Side-chain swaps in a nanobody designed against a DUF4286 family protein

The target was a DUF4286 family protein from Chloroflexota: MAVFYGVMVEVDPKEETAWNEWHTRQHIPKVLALPGFVRATKYRLDTANGDWRQYLTTYELVSREALDAYLQGEAVTRLRADHYHHFGHCTRQSRMILTPTVVVDKPIG

The starting nanobody, numbered sequentially like the target, was: EVQLVESGGGVVQPGGSLRLSCVASRIDVSLYEMAWYRQTPGNQRDWLATIDSRGTLIYADSVKGRFTVSRDNAKNTVYLQMNSLRPEDTALYYCRDNGSSYWGQGTLVTVSS

A model of the two together, with the target as the first chain:
């Protein structure tokens, strides 16, 4: 059963372009290269509040077991250190695990 | 709001040791990723070490083996033990909750003979 791992990043506007370039072109591909990762989708949250820009990246995993293996392994530590090194001074992060419970499609008709 | 107060800085000779303290208020350090950074004039803050809520320790390559981050939950305090100090470790040191944008005043470490 698929599960999603969400990472919210708030970034200083002064660093937003550089962070997005690095994050999209270097960081996300490194994460997706790991076992069990399927796809990443990055959203910009268009909010009127706060000084920093907000982005949510969702990673689709093939299973909860695959996500747990990532979170308990050494790769997550290395990838987080990479993010702290390059952009820790101008970002802040929060994380979530999302399990789809229902999908409701618009009726065909 | 959230306050993080760094202390323990001072002047030491090369090869010396210092332990920095970061006392938090309005947050519980055991529930957050806590980190240490340092800054020299004219430069951005450099990440040094992180301790997450599960106790996992992550270090920058420049300090691995010399610095140790730890936490005392009863005192709501995060520590940075700095050993084998070098002149290039001279900087203003900050503690930070990685889930917020708050930066305190820092504590100055000077390594010189």
């Amino acid at each position: 059963m698929a599960v999603f791992y969400g990472v919210m990043v708030e970034v200083d506007p002064k660093e937003e372009t550089a962070w997005n370039e690095w994050h999209t072109r270097q960081h996300i591909p490194k994460v997706l290269a790991l076992p069990g990762f399927v796809r990443a989708t990055k959203y910009r949250l268009d909010t009127a509040n706060g000084d920093w820009r907000q982005y949510l990246t969702t990673y689709e995993l093939v299973s909860r077991e695959a996500l747990d293996a990532y979170l308990q392994g050494e790769a997550v530590t290395r990838l987080r250190a990479d993010h702290y090194h390059h952009f820790g001074h101008c970002t802040r992060q929060s994380r979530m695990i999302l399990t789809p419970t229902v999908v409701v499609d618009k009726p065909i008709g | 709001e959230v306050q993080l107060v760094e202390s323990g800085g001072g002047v030491v000779q090369p090869g010396g040791s210092l332990r920095l303290s970061c006392v938090a208020s309005r947050i519980d350090v055991s529930l957050y990723e806590m980190a240490w950074y340092r800054q020299t004039p004219g430069n951005q803050r450099d990440w040094l070490a992180t301790i997450d809520s599960r106790g996992t320790l992550i270090y920058a390559d420049s300090v691995k083996g010399r610095f140790t981050v730890s936490r005392d939950n009863a005192k709501n305090t995060v520590y940075l033990q700095m050993n084998s100090l070098r002149p290039e470790d001279t900087a203003l040191y900050y503690c930070r909750d990685n889930g917020s944008s708050y930066w305190g005043q820092g504590t100055l470490v000077t390594v010189s003979s």

All structures were computed, and every change in binding reflects a model's prediction for the interface rather than a measurement.

The mutant R54H+I58N was predicted to impair binding severely. In the starting design, I58 in the binder's CDR2 lay against T77 and A81 on a target helix, while R54 only grazed the target's L71 and Q72. The mutant could not be placed reliably. A polar asparagine may have suited that small helical patch poorly, but the two swaps were not separated.

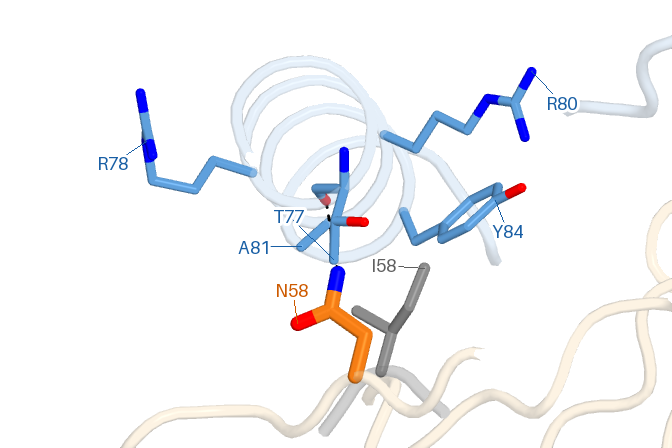
Close-up of I58N near target T77, R80, A81 and Y84, with the old side chain in gray, the new one in orange and target residues in blue. Throughout, dashed lines are the polar contacts of just the one model drawn; some don't hold up in repeat predictions, and the text doesn't count them.

G99Y, in CDR3, gave a predicted loss. The glycine had only brushed the target strand at R92 and Q93, and the tyrosine mutant had no dependable binding position. Glycine allows backbone shapes that other residues resist, so the loop may have needed its flexibility or its small size.

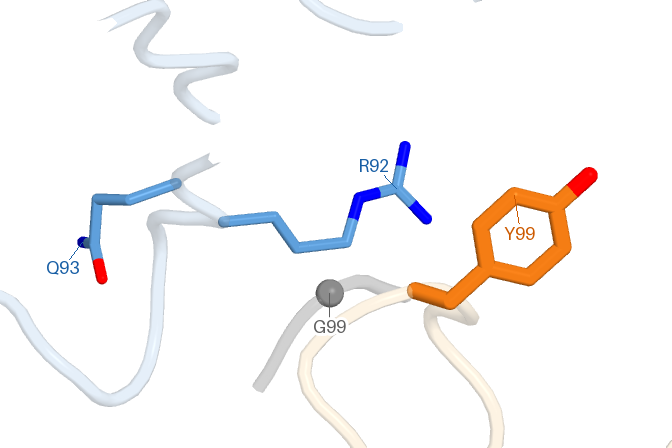
G99Y beside target R92 and Q93.

R54F+S101T was expected to be a weaker binder. S101 in CDR3 had rested against the target's W52 and R92 and hydrogen-bonded to R92, whereas R54 in CDR2 was peripheral. Threonine keeps the hydroxyl but adds a branch that might crowd it. With the modelled complex uncertain, neither swap could be singled out.

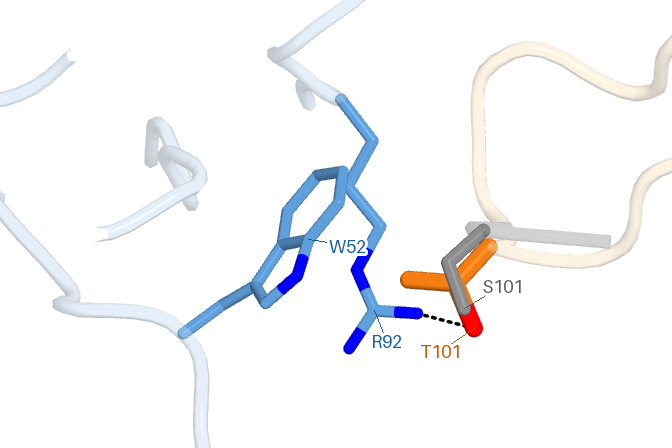
S101T beside target W52 and R92.

R96Y was predicted to impair binding. This CDR3 arginine had donated hydrogen bonds to the target backbone at G88 and T91. No trustworthy arrangement emerged for the mutant, but a rigid tyrosine with a lone hydroxyl probably could not replace a flexible, multi-donor side chain.

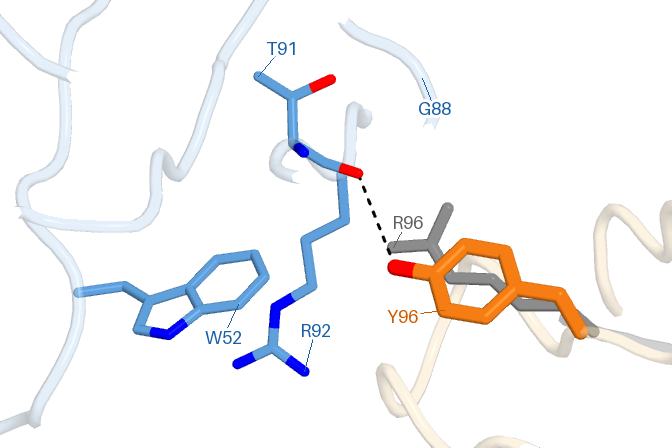
R96Y among target W52, G88, T91 and R92.

For E33T, the predicted loss was large. E33 in CDR1 had formed salt bridges with the target's R80 and R95 and a hydrogen bond to its Y84. The mutant's placement was unresolved, though a short, neutral threonine presumably lacked the reach and charge that this basic patch called for.

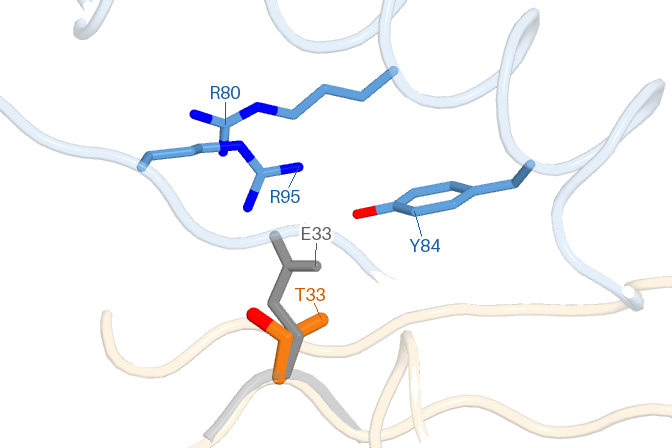
E33T, laid onto the earlier design's pose, with target R80, Y84 and R95.

N98Q+S100R, both in CDR3, was predicted to improve binding greatly and became the incumbent, the design on which further swaps were made. N98 had bonded only backbone to backbone with the target's Q93. Q98 kept that link, lay against target Y84, and added hydrogen bonds to Q93 and to the backbone of G88 and T91. Its extra methylene plausibly brought the amide within reach of these partners. R100, like the serine before it, scarcely met target R92, so the contacts did not show how the two swaps shared the gain.

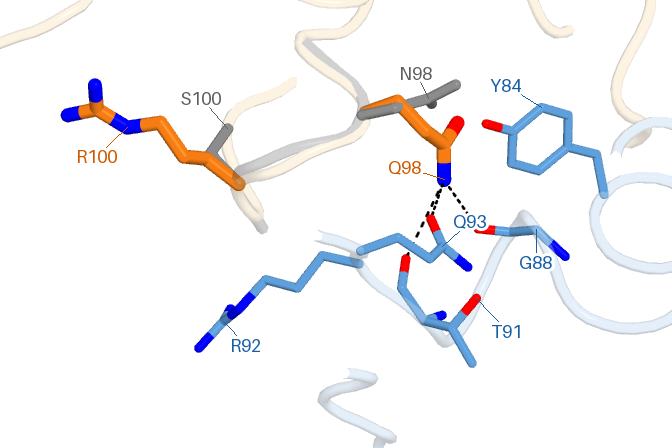
N98Q+S100R with target Y84, G88, T91, R92 and Q93.

The reversion R100S, which kept Q98, gave a predicted loss. Neither residue at position 100 did more than skim target R92. However, Q98 lost its bonds to the target backbone at G88 and T91, and the binder's D52 lost the salt bridge it made with target R80 in the incumbent. R100 therefore contributed, perhaps indirectly by holding the loop in a favorable shape.

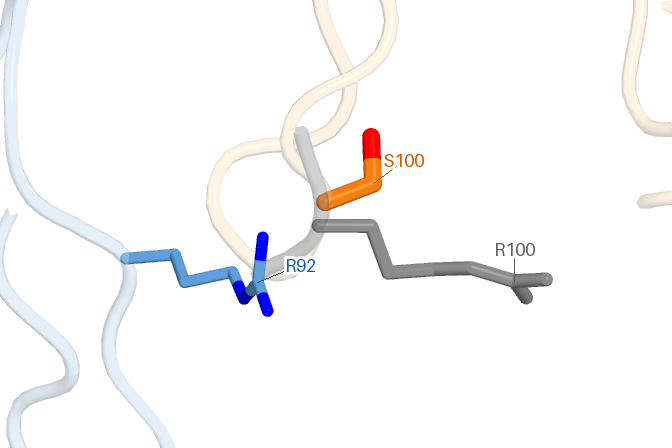
R100S beside target R92.

G99R was expected to be a much weaker binder than the incumbent. The arginine stayed as marginal to target R92 and Q93 as the glycine had been. Elsewhere, the binder's E33 no longer lay against Y84, D52 parted from R80, and Q98 lost its bond to the G88 backbone. As with tyrosine, adding a side chain here seemed to disturb the wider fit.

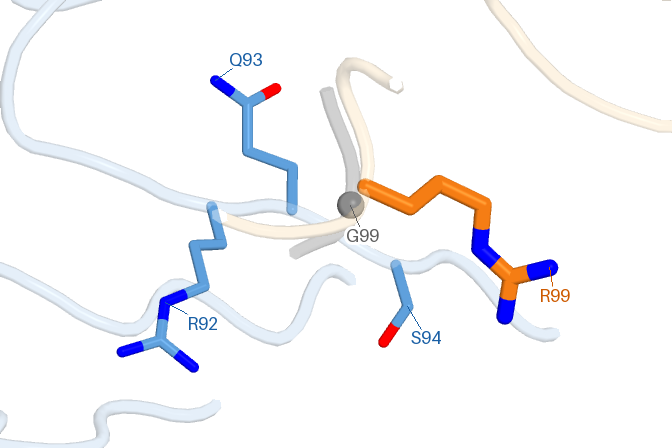
G99R along target R92, Q93 and S94.

L57I+G99P was predicted to impair binding. In CDR2, I57 gave up the leucine's faint contact with target T77, while P99 remained at the fringe of target R92 and Q93. The binder's D52 and I58 both disengaged from target R80, and E33 lost its packing against Y84. A rigid proline fitted the idea that position 99 needed glycine, although L57I may have shared the cost.

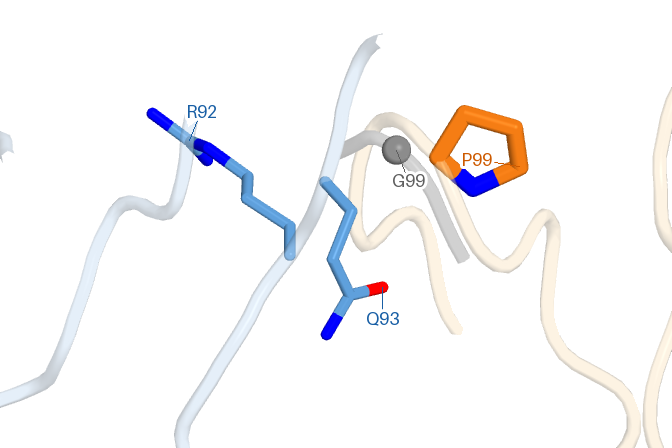
G99P beside target R92 and Q93.

I58M+S101R left predicted binding about the same, and the incumbent was kept. I58 had covered target T77, R80 and A81, whereas M58 covered T77 and Y84. R101 traded the serine's hydrogen bond to target R92 for a salt bridge with target D51 and packing against target W52. The binder also gained contact between W47 and target H85 and a bond from the G99 backbone to target R92. Q98, however, lost its bonds to the G88 and T91 backbone, which may have offset these gains.

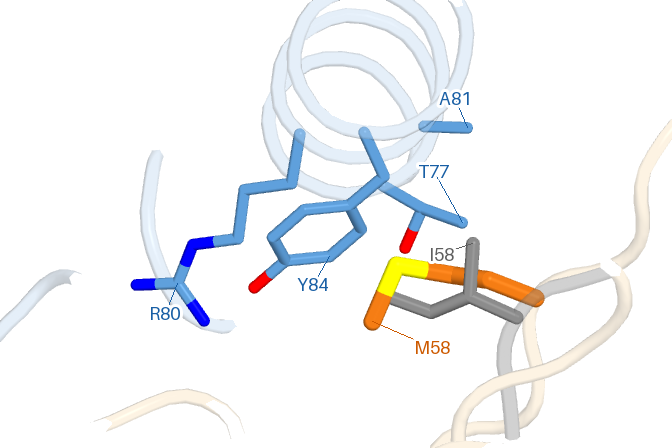
I58M against target T77, R80, A81 and Y84.

R54K+R100E was expected to bind more weakly. R54 had sat near the like-charged target R80, and K54 made no lasting contact. E100 barely reached target R92, despite their opposite charges. The binder's S101 gained packing against target W52, but the salt bridge from D52 to target R80 disappeared. This echoed R100S and suggested that losing R100 mattered, though the lysine's part was unknown.

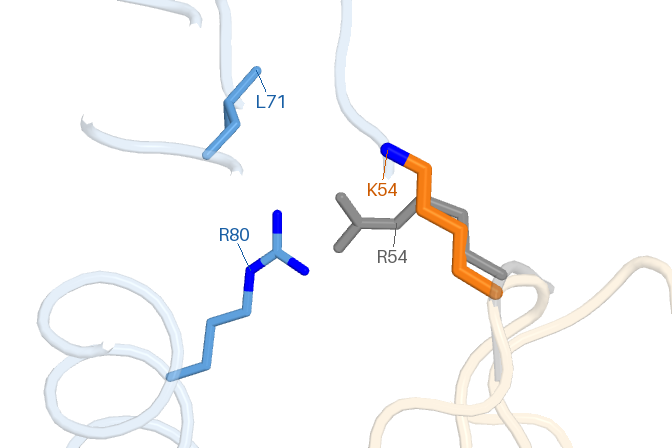
R54K near target L71 and R80.

A large predicted loss followed T50E+G99H. In CDR2, E50 kept the threonine's packing against target Y84 and added a hydrogen bond to it, while H99 only brushed target R92, Q93 and S94. Meanwhile, the binder's E33 lost both its bond and its packing with Y84, and framework Y37 came away from target H89. E50 may have competed with E33 for the tyrosine, but replacing G99 could also have accounted for the loss.

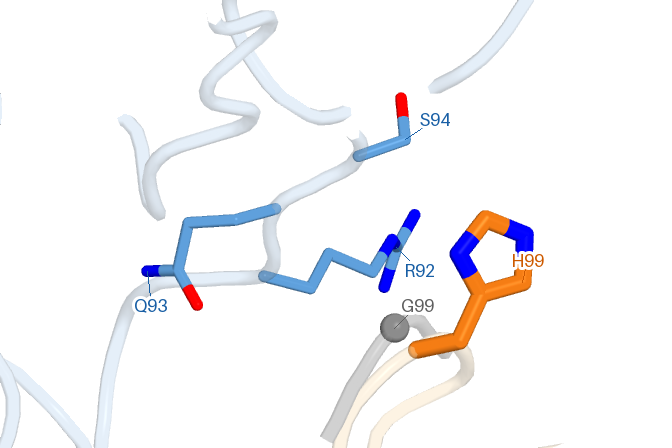
G99H along target R92, Q93 and S94.

R96W was predicted to impair binding. The tryptophan lay against target H89 but gave up the arginine's bonds to the G88 and T91 backbone. The binder's Q98 lost its bonds to the same residues and its packing on Y84, while the G99 backbone gained a bond to target R92. Together with R96Y, this suggested that aromatic bulk was a poor substitute for hydrogen-bond donors here.

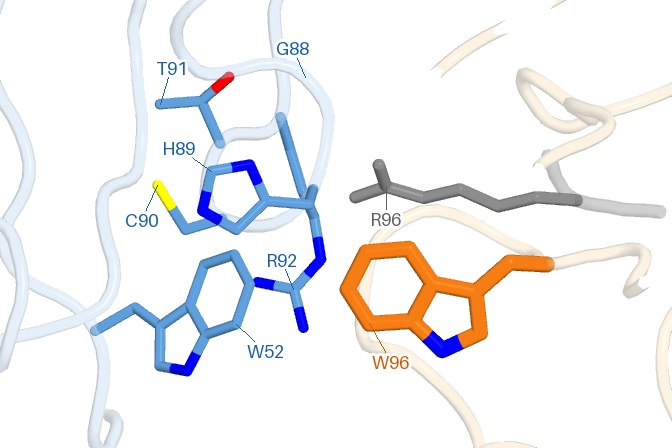
R96W among target W52, G88, H89, T91 and R92.

I58M on its own produced no appreciable predicted change and was not adopted. The methionine again exchanged contact with target R80 and A81 for Y84 while keeping T77. The helix face apparently accepted either aliphatic side chain, and by implication S101R had also been roughly neutral alongside it.

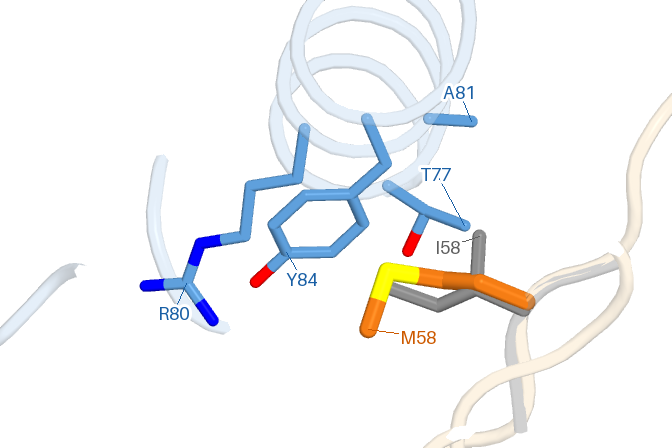
I58M with target T77, R80, A81 and Y84.

T50P+T56L, both in CDR2, was expected to be a far weaker binder. T50 had rested on target Y84, and T56 had only grazed target T77. The mutant yielded no reliable complex. Proline lacks a backbone hydrogen-bond donor and may have distorted the strand carrying it, but its effect was not separated from the leucine's.

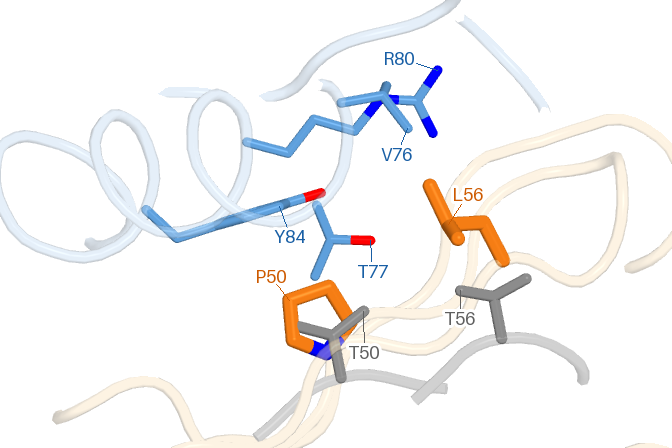
T50P+T56L near target V76, T77, R80 and Y84.

Y32R, in CDR1, was predicted to improve binding and became the new incumbent. Neither the tyrosine nor the arginine made a persistent contact with the target, so the contacts did not explain the gain. An indirect effect on the binder's neighboring E33 was possible but unproven.

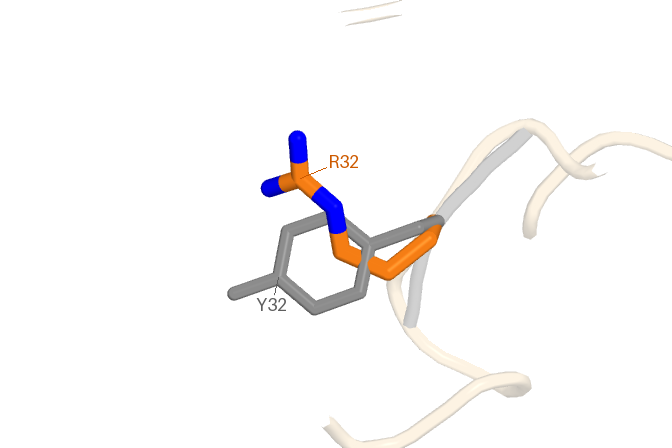
Y32R, with no target residue close enough to be drawn.

I58Y gave a predicted loss against this incumbent. The tyrosine kept contact with target T77 and R80 but exchanged A81 for Y84, and the binder's W47 gained packing against target H85. Methionine had also given up A81 without penalty, so the ring's bulk or rigidity was a likelier cause than that missing contact.

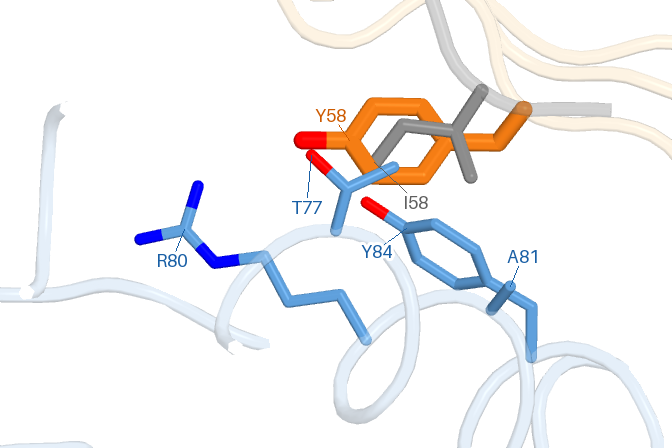
I58Y against target T77, R80, A81 and Y84.

The best design overall carried Y32R+N98Q+S100R and was predicted to bind far better than the start, with moderate confidence in its modelled interface. Its sequence was: EVQLVESGGGVVQPGGSLRLSCVASRIDVSLREMAWYRQTPGNQRDWLATIDSRGTLIYADSVKGRFTVSRDNAKNTVYLQMNSLRPEDTALYYCRDQGRSYWGQGTLVTVSS

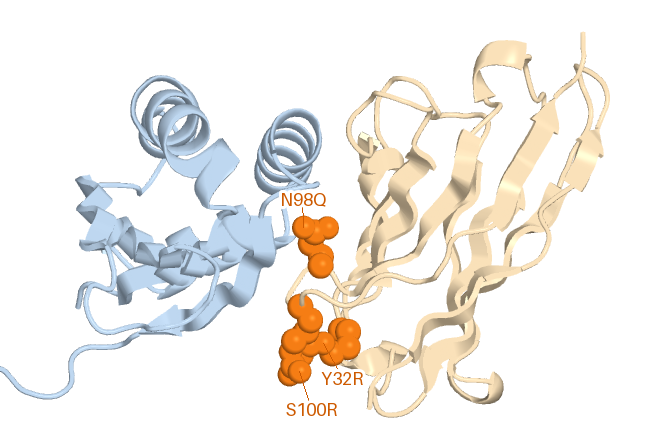
The final complex, with the target in pale blue, the binder in pale orange and the side chains that differ from the start as orange spheres.

Overall, the predictions favored a binder that met the target's arginines with acids and its exposed backbone with hydrogen-bond donors. In the final model, the binder's E33 paired with target R95 and Y84, and D52 with target R80. The long polar side chains of R96 and Q98 bonded to the target backbone at G88 and T91, with Q98 also engaging Q93 and Y84. The binder's W47, T50 and I58 covered the helix face from target T77 to Y84, where position 58 did best with isoleucine or methionine. Framework Y37 and Q44 held the target loop at G88 and H89, although neither was varied, and S101 bonded to target R92.

The predictions also favored glycine at binder position 99 and arginine at 32 and 100, despite little or no direct contact. They argued against removing the acid at 33, placing aromatics at 96 or tyrosine at 58, and replacing G99. Swaps at 50 and 54 fared poorly too, but only in pairs, which left their individual costs uncertain.